# Fitting an antibody to an AlpA family regulator

The surface this antibody covers combines one face of a helix, short strands and neighbouring loops, with charged side chains lying among nonpolar ones. It belongs to an AlpA family transcriptional regulator from Pseudomonadaceae. All structures and binding effects described here are computed, and none has been measured.

Target sequence: MAAHTNPVQLPRRFIKLAQVKEYTSLSTSEIYRRIAAGTFPKQVKLGPKSSCFVESEVLAWCEQMAAQREVA

Starting antibody Fv: VH: EVQLLESGGGLVQPGGSLRLSCAASGFTVRNAQMGWVRQAPGKGLEWVSSILAGSSLTYYADSVKGRFTISRDNSKNTLYLQMNSLRAEDTAVYYCAKALGLYSLSPFEYWGQGTLVTVSS VL: DIQMTQSPSSLSASVGDRVTITCRASQYISTSLNWYQQKPGKAPKLLIYSASKLQSGVPSRFSGSGSGTDFTLTISSLQPEDFATYYCQQDFGTSLTFGQGTKVEIK

Backbone model:
């Protein structure tokens, strides 16, 4: 569930590719390459040409990548 | 070889609490998506909760939100399910499972043997 | 909440028969549909994921099809070890939901 510091559960749980690129600084091709490899959150396909991502999953992936870079 | 061994099931009164454990071997729990699925006697499968790889992002079925908490202890390579405010309808065999994917909800490819929880007055 | 409805609830079949089980979602889920087999007293086994992809180690007589709301599991020639209960399960978005199951029994 959302953290206590967040507002009441918002309906903005899905985001478009543009926002994903903003959060991750990854190119479109890199995102889809990682999805194919199982190393990035998968898209939610709302229709044949309409896809989105679960925002919390993308943010959590970012946190995971940052944690892997930190050396004790 | 991937193995999952559940423990902690038993008889508990309504309103009580119980913590299930799932000892994992053959992989690192931190690097996996894990979940709990239950099956009431003679009934079908019901997803309970999942925890994604790395970040510990969690998901819950509506029927257990606010009462159950999924967690893991990476130092013990163990998954937990804390069950509070138990009800008769929580009576089931609880399976621990490892998902196919990592960072989004995914189907379960490896399963434990299950542990029985009975909630009865 | 996405409900999954399987049809039929049970069926009787003979070894060698072609068996078809359907699963219907209460809303569009693209190809986010998985199939499991469960034998009495055993944990479920994943057969098909992403509607049509065969899990490693699963015999090729199992196949899945469908997209959107209507999905099918087909066993092309039923074998003795295939008598079991089959479940569909959606993984669209932020929840997982199983169908109620279809029991395949020996005739």
């Amino acid at each position: 569930m959302a953290a206590h510091t967040n507002p009441v559960q918002l309906p903005r749980r899905f985001i478009k590719l543009a926002q994903v690129k903003e959060y991750t600084s990854l190119s479109t091709s890199e995102i889809y390459r990682r999805i194919a490899a199982g190393t990035f959150p998968k898209q939610v396909k709302l229709g044949p040409k309409s896809s989105c991502f679960v925002e919390s999953e993308v943010l959590a992936w970012c946190e995971q990548m940052a944690a892997q870079r930190e050396v004790a | 070889e991937v193995q999952l061994l559940e423990s902690g099931g038993g008889l508990v009164q309504p309103g009580g609490s119980l913590r299930l454990s799932c000892a994992a071997s053959g992989f690192t729990v931190r690097n996996a998506q894990m979940g709990w699925v239950r099956q009431a006697p003679g009934k079908g499968l019901e997803w309970v909760s999942s925890i994604l790889a790395g970040s510990s992002l969690t998901y819950y079925a509506d029927s257990v939100k606010g009462r159950f908490t999924i967690s893991r202890d990476n130092s013990k390579n163990t998954l937990y399910l804390q069950m509070n405010s138990l009800r008769a309808e929580d009576t089931a065999v609880y399976y621990c499972a490892k998902a196919l994917g990592l960072y989004s909800l995914s189907p379960f490819e490896y399963w434990g043997q299950g542990t029985l929880v009975t909630v009865s007055s | 909440d996405i409900q999954m409805t399987q049809s039929p609830s049970s069926l009787s079949a003979s070894v060698g028969d072609r068996v078809t089980i359907t699963c219907r979602a209460s809303q569009y889920i693209s190809t986010s549909l998985n199939w499991y087999q469960q034998k009495p007293g055993k944990a479920p086994k994943l057969l098909i994921y992403s509607a049509s992809k065969l899990q490693s180690g699963v015999p090729s007589r199992f196949s899945g099809s469908g997209s959107g709301t209507d999905f099918t599991l087909t066993i092309s020639s039923l074998q003795p070890e295939d008598f079991a209960t089959y479940y569909c399960q959606q993984d669209f978005g932020t929840s997982l939901t199983f169908g109620q199951g279809t029991k395949v029994e020996i005739k």

Numbering runs sequentially along each chain. At the start, CDR-H2 lies against the target helix around Glu57, CDR-H3 reaches the loop from target Thr39 to Lys42, and the light chain follows target Lys42 to Gly47. Each mutant is built on, and compared with, the best design so far.

## Heavy-chain L57F

What happens when a CDR-H2 leucine becomes aromatic? L57F underperforms badly in silico. Heavy-chain Leu57 rests on target Ser56, Glu57 and Ala60, whereas the mutant cannot be placed reliably. A rigid ring may be too bulky so close to the helix.

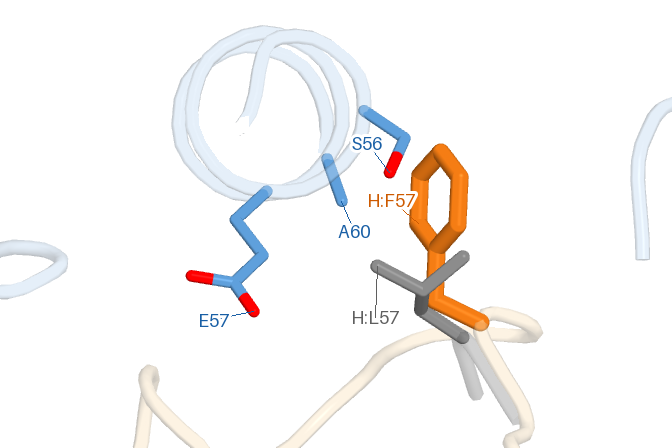
Heavy-chain L57F, laid onto the earlier pose, beside target Ser56, Glu57 and Ala60, with the old side chain gray, the new one orange and target residues blue. In every panel, a dashed line is a polar contact in that particular model; only those that persist from model to model count as bonds in the text.

## Heavy-chain R30K

Does it matter which positive residue CDR-H1 carries here? R30K performs about as well in silico and is not kept. Neither side chain holds a lasting target contact. Heavy-chain Thr58 and Tyr59 pick up contacts with target Arg12, to no evident advantage.

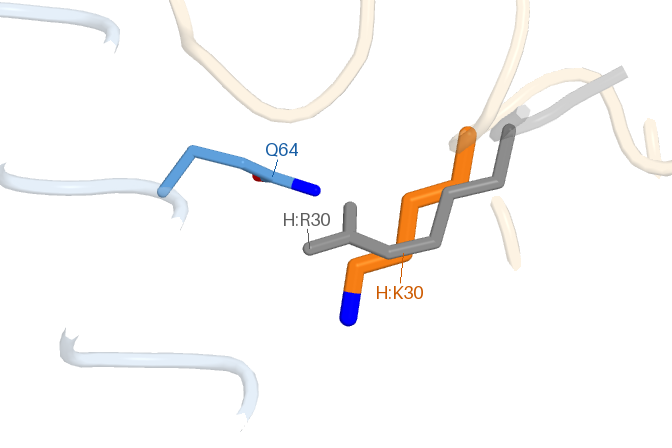
Heavy-chain R30K, with target Gln64.

## Heavy-chain L57N

How about a polar residue of roughly leucine's size? In silico, L57N underperforms. Asparagine hydrogen-bonds to target Ser56 but gives up leucine's packing on Glu57 and Ala60. Contacts appear at target Arg12 and Asn6, while heavy-chain Ser104 loses its bond to Glu57 and the light chain loses packing on target Leu46 and Val54. New hydrogen bonds apparently cannot replace a well-fitted aliphatic side chain, so leucine stays.

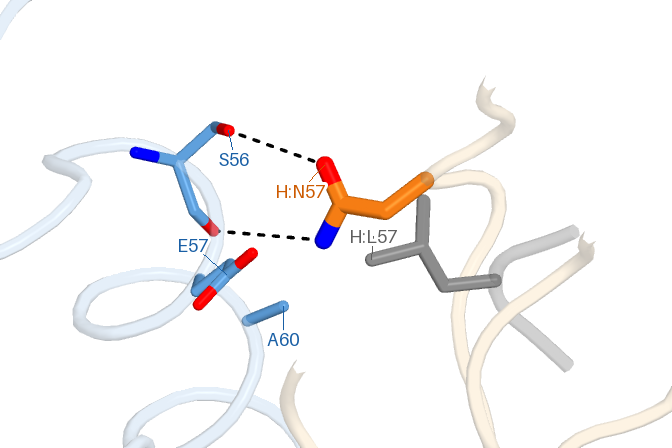
Heavy-chain L57N, with target Ser56, Glu57 and Ala60.

## Heavy-chain G54Y and light-chain S30A

What comes of adding a ring in CDR-H2 while removing a hydroxyl in CDR-L1? The mutant outperforms the starting design in silico, and both substitutions carry forward. Glycine only grazes target Gln64, and serine only grazes target Lys45; tyrosine and alanine pack against those residues. The pose also shifts, bringing heavy-chain Thr58 and Tyr59 onto target Arg12. Closer packing plausibly helps, but neither substitution can be credited alone.

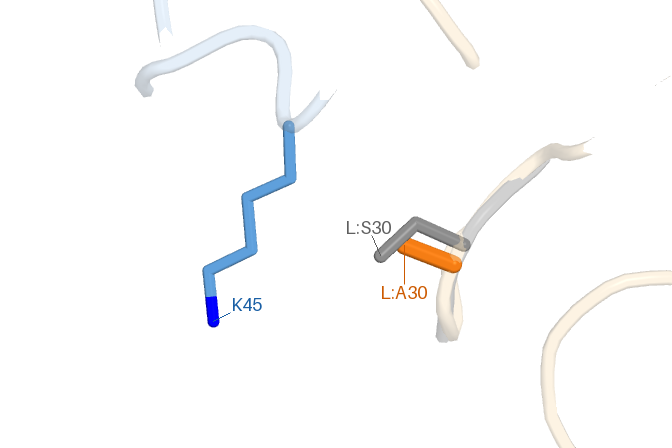
Light-chain S30A, with target Lys45.

## Heavy-chain Y54E and Y59W

Can two CDR-H2 tyrosines give way to glutamate and tryptophan? This pair underperforms by a wide margin in silico and yields no trustworthy pose. Heavy-chain Tyr54 had covered target Gln64, while Tyr59 had packed on target Arg12 and Glu57 and hydrogen-bonded to the latter. The added charge, the larger ring or the missing hydroxyls could be responsible.

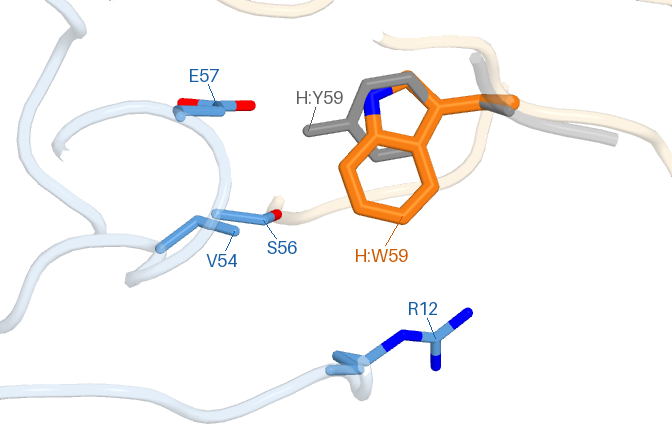
Heavy-chain Y59W, with target Arg12, Val54, Ser56 and Glu57.

## Light-chain Y28Q

Will glutamine serve for tyrosine in CDR-L1? Y28Q underperforms heavily in silico. The tyrosine lies across target Leu46 and Gly47, but glutamine merely brushes Leu46. Glycine leaves the backbone exposed, and a flat ring probably covers it better than a flexible amide can.

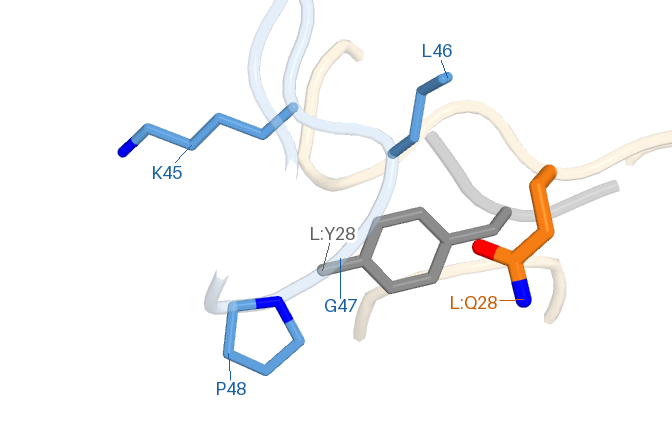
Light-chain Y28Q, with target Lys45 through Pro48.

## Light-chain Y28S and T94S

What if one position each in CDR-L1 and CDR-L3 shrinks to serine? The mutant greatly underperforms in silico, and its placement is uncertain. It removes the ring from target Leu46 and Gly47, and a methyl group from the threonine that packs on target Arg12 and Val54. Given Y28Q, losing the ring could suffice, so T94S cannot be judged separately.

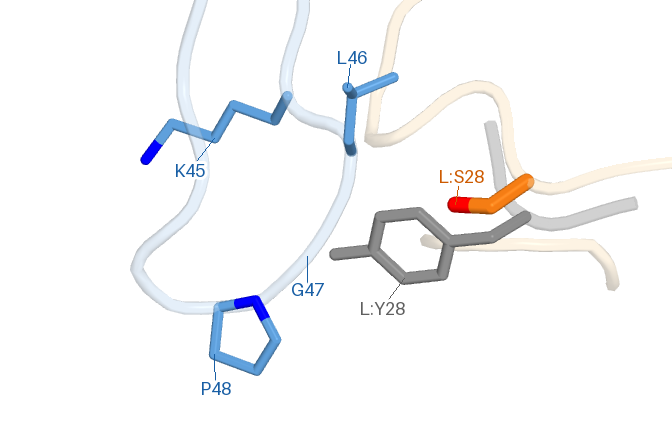
Light-chain Y28S, with target Lys45 through Pro48.

## Heavy-chain L52R

How does a positive charge fare at this CDR-H2 position? In silico, L52R underperforms severely. Leucine packs on target Glu57, so one might expect arginine to form a salt bridge, yet no dependable pose emerges. Glu57 already bonds to heavy-chain Tyr59 and Ser104, and a long side chain may crowd that arrangement.

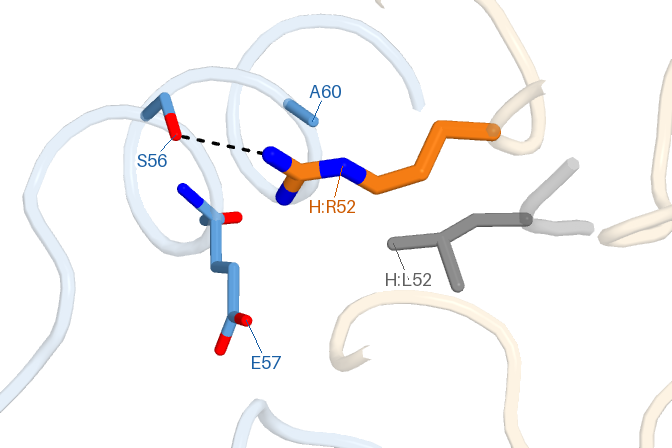
Heavy-chain L52R, with target Ser56, Glu57 and Ala60.

## Light-chain S32D

And a negative charge in CDR-L1? S32D outperforms the best design so far in silico and takes its place. Serine has no persistent target contact, and aspartate just reaches target Lys42. So light a touch explains little, though attraction to Lys42 and nearby Lys45 could act over a distance.

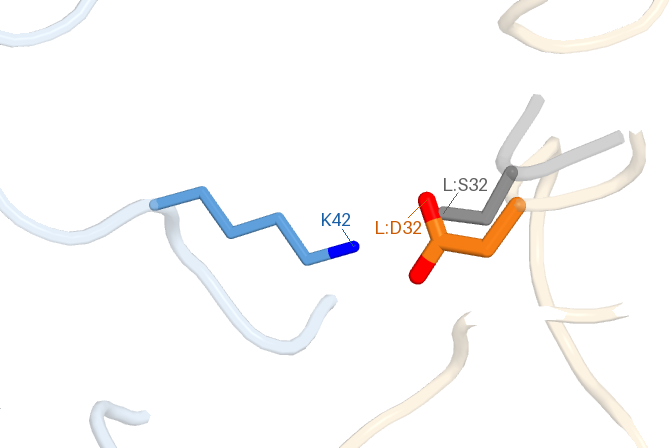
Light-chain S32D, with target Lys42.

## Heavy-chain Y59N

Can a short amide stand in for this CDR-H2 tyrosine? Y59N underperforms sharply in silico. The packing on target Arg12 and Glu57 disappears, along with the hydrogen bond to Glu57, leaving only a glancing contact with target Gln9. Heavy-chain Tyr103 gains packing on target Gln64, while heavy-chain Leu105 loses its backbone bond to target Lys42. Asparagine seems too short to span what tyrosine does.

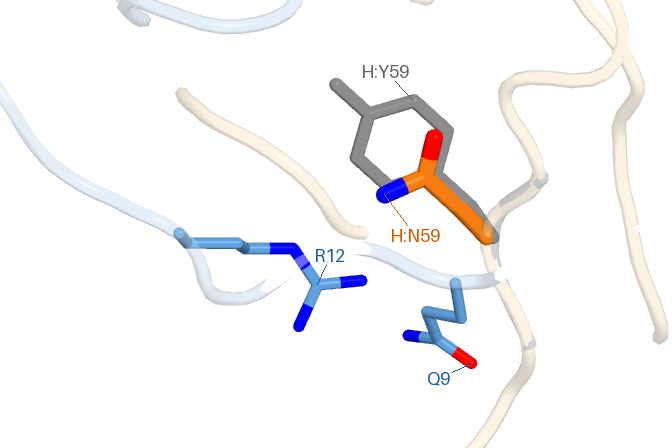
Heavy-chain Y59N, with the old binder laid onto the new pose, beside target Gln9 and Arg12.

## Heavy-chain Y54G and light-chain A30D

What follows from restoring the CDR-H2 glycine and giving CDR-L1 another acid? The combination underperforms in silico and is dropped. Glycine again scarcely meets target Gln64, although heavy-chain Leu57 gains packing on target Ala60. Aspartate packs on target Lys45 as alanine does, without forming a salt bridge. The lost ring, the unpaired charge or both may account for the decline.

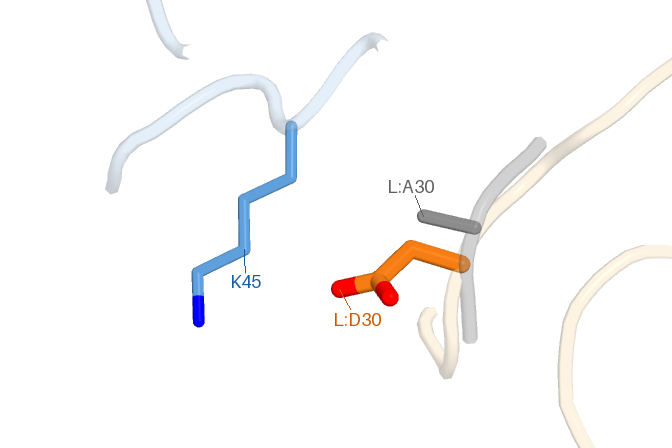
Light-chain A30D, with target Lys45.

## Light-chain F92N

What does trading a CDR-L3 ring for an amide do? In silico, F92N outperforms the best design so far, and it is kept. Phenylalanine packs on target Val44 and Lys45; asparagine leaves Val44, stays on Lys45 and hydrogen-bonds to its backbone. Light-chain Asp32 now packs and forms a salt bridge with Lys45, and light-chain Tyr28 reaches target Pro48, though heavy-chain Leu105 loses its bond to Lys42. Satisfying an exposed backbone group on the strand may be what helps.

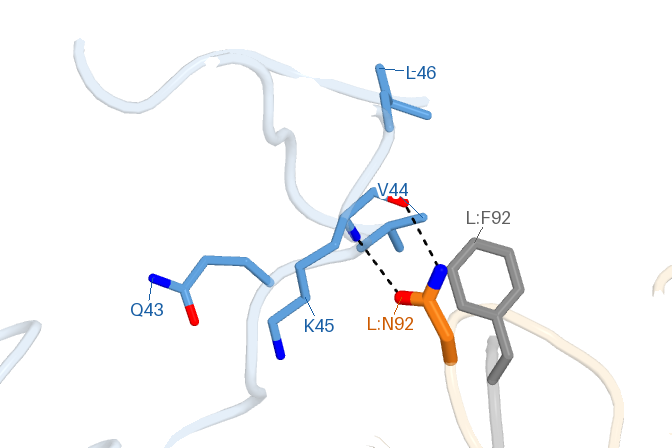
Light-chain F92N, with target Gln43 through Leu46.

## Heavy-chain S56Y

Does another CDR-H2 tyrosine make a difference? S56Y comes out about level in silico, and serine remains. Neither residue engages the target consistently, so the ring presumably has nothing to cover.

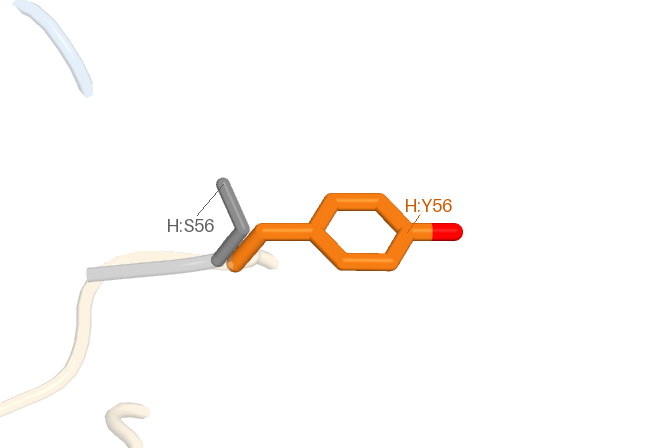
Heavy-chain S56Y, with no target residue near enough to draw.

## Light-chain N92W

What about the largest side chain at the CDR-L3 position just changed? N92W roughly ties in silico, so asparagine stays. Tryptophan also bonds to the backbone of target Lys45, and it packs on Val44 through Leu46. Heavy-chain Leu105 regains its bond to Lys42, but light-chain Asp32 loses its packing and salt bridge with Lys45. These changes may cancel. Asparagine and tryptophan both have a side-chain hydrogen-bond donor, which phenylalanine lacks, suggesting that this matters more than size.

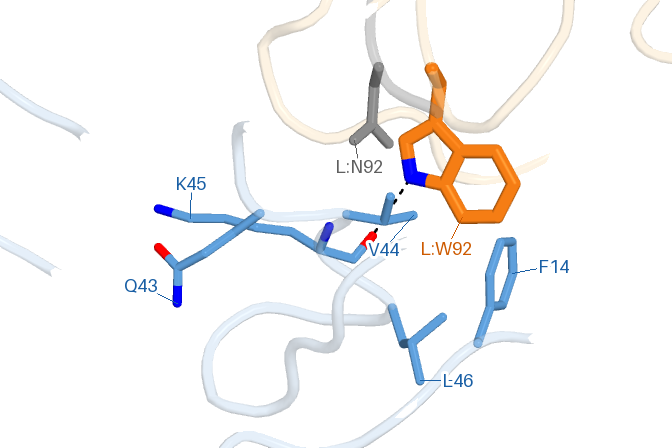
Light-chain N92W, with target Phe14 and Gln43 through Leu46.

## Heavy-chain Y54P and Y103F

Can CDR-H2 take a proline while CDR-H3 sheds a hydroxyl? The mutant underperforms drastically in silico, with no convincing pose. Heavy-chain Tyr54 had packed on target Gln64, and Tyr103 on target Thr39, Phe40, Pro41 and Trp61. Proline removes an aromatic face and could distort its loop, but the subtler Y103F cannot be cleared of blame.

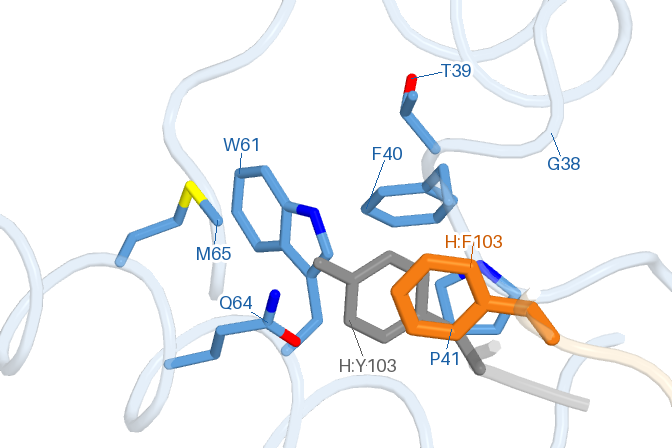
Heavy-chain Y103F, with target Gly38 through Pro41, Trp61, Gln64 and Met65.

## Heavy-chain Y59D and L102Q

What happens with aspartate in CDR-H2 and glutamine in CDR-H3? In silico, the pair underperforms by a long way, and the pose is unresolved. Heavy-chain Leu102 had hardly met target Gly38, whereas Tyr59 had packed on target Arg12 and bonded to Glu57. Placing an acid near Glu57 is a plausible cause, though the two effects cannot be separated.

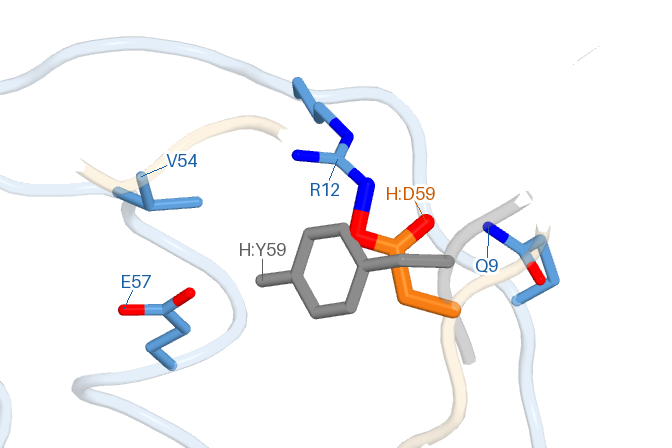
Heavy-chain Y59D, with target Gln9, Arg12, Val54 and Glu57.

## The resulting design

The best design overall carries heavy-chain G54Y and light-chain S30A, S32D and F92N. It far outperforms the start in silico, and its interface is predicted with confidence.

Final sequence: VH: EVQLLESGGGLVQPGGSLRLSCAASGFTVRNAQMGWVRQAPGKGLEWVSSILAYSSLTYYADSVKGRFTISRDNSKNTLYLQMNSLRAEDTAVYYCAKALGLYSLSPFEYWGQGTLVTVSS VL: DIQMTQSPSSLSASVGDRVTITCRASQYIATDLNWYQQKPGKAPKLLIYSASKLQSGVPSRFSGSGSGTDFTLTISSLQPEDFATYYCQQDNGTSLTFGQGTKVEIK

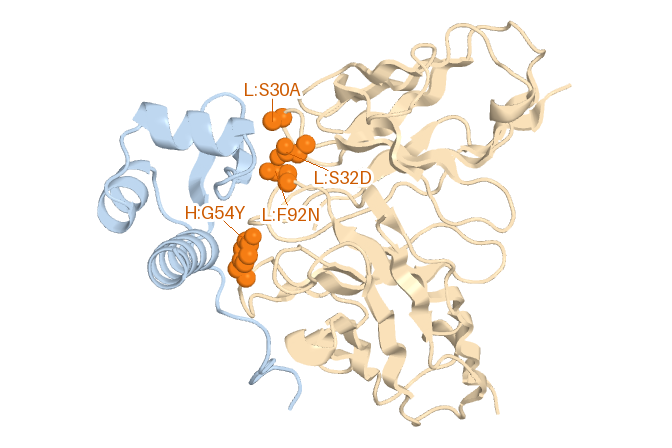
The final complex, with the target pale blue, the binder pale orange and the side chains that differ from the start as orange spheres.

## What this target wants from a binder

Along the target helix, the predictions favor leucines at heavy-chain 52 and 57, and heavy-chain Tyr59 spanning target Arg12 and Glu57. Heavy-chain Tyr54 on target Gln64 and light-chain Ala30 on target Lys45 are supported as a pair. Heavy-chain Tyr103 covers the nonpolar patch around target Pro41 and Trp61, and heavy-chain Ser104 links target Lys42 and Glu57, though neither is tested alone.

Along the lysine-bearing stretch, the predictions favor light-chain Tyr28 over target Lys45 to Pro48, and a donor at light-chain 92 for the Lys45 backbone. They also favor an acid at light-chain 32, which ends up pairing with both lysines while light-chain Asp91 holds Lys42.

They argue against arginine at heavy-chain 52, phenylalanine or asparagine at heavy-chain 57, and short polar replacements for heavy-chain Tyr59 or light-chain Tyr28. The substitutions at heavy-chain 30 and 56, which make no lasting target contact, bring no predicted gain.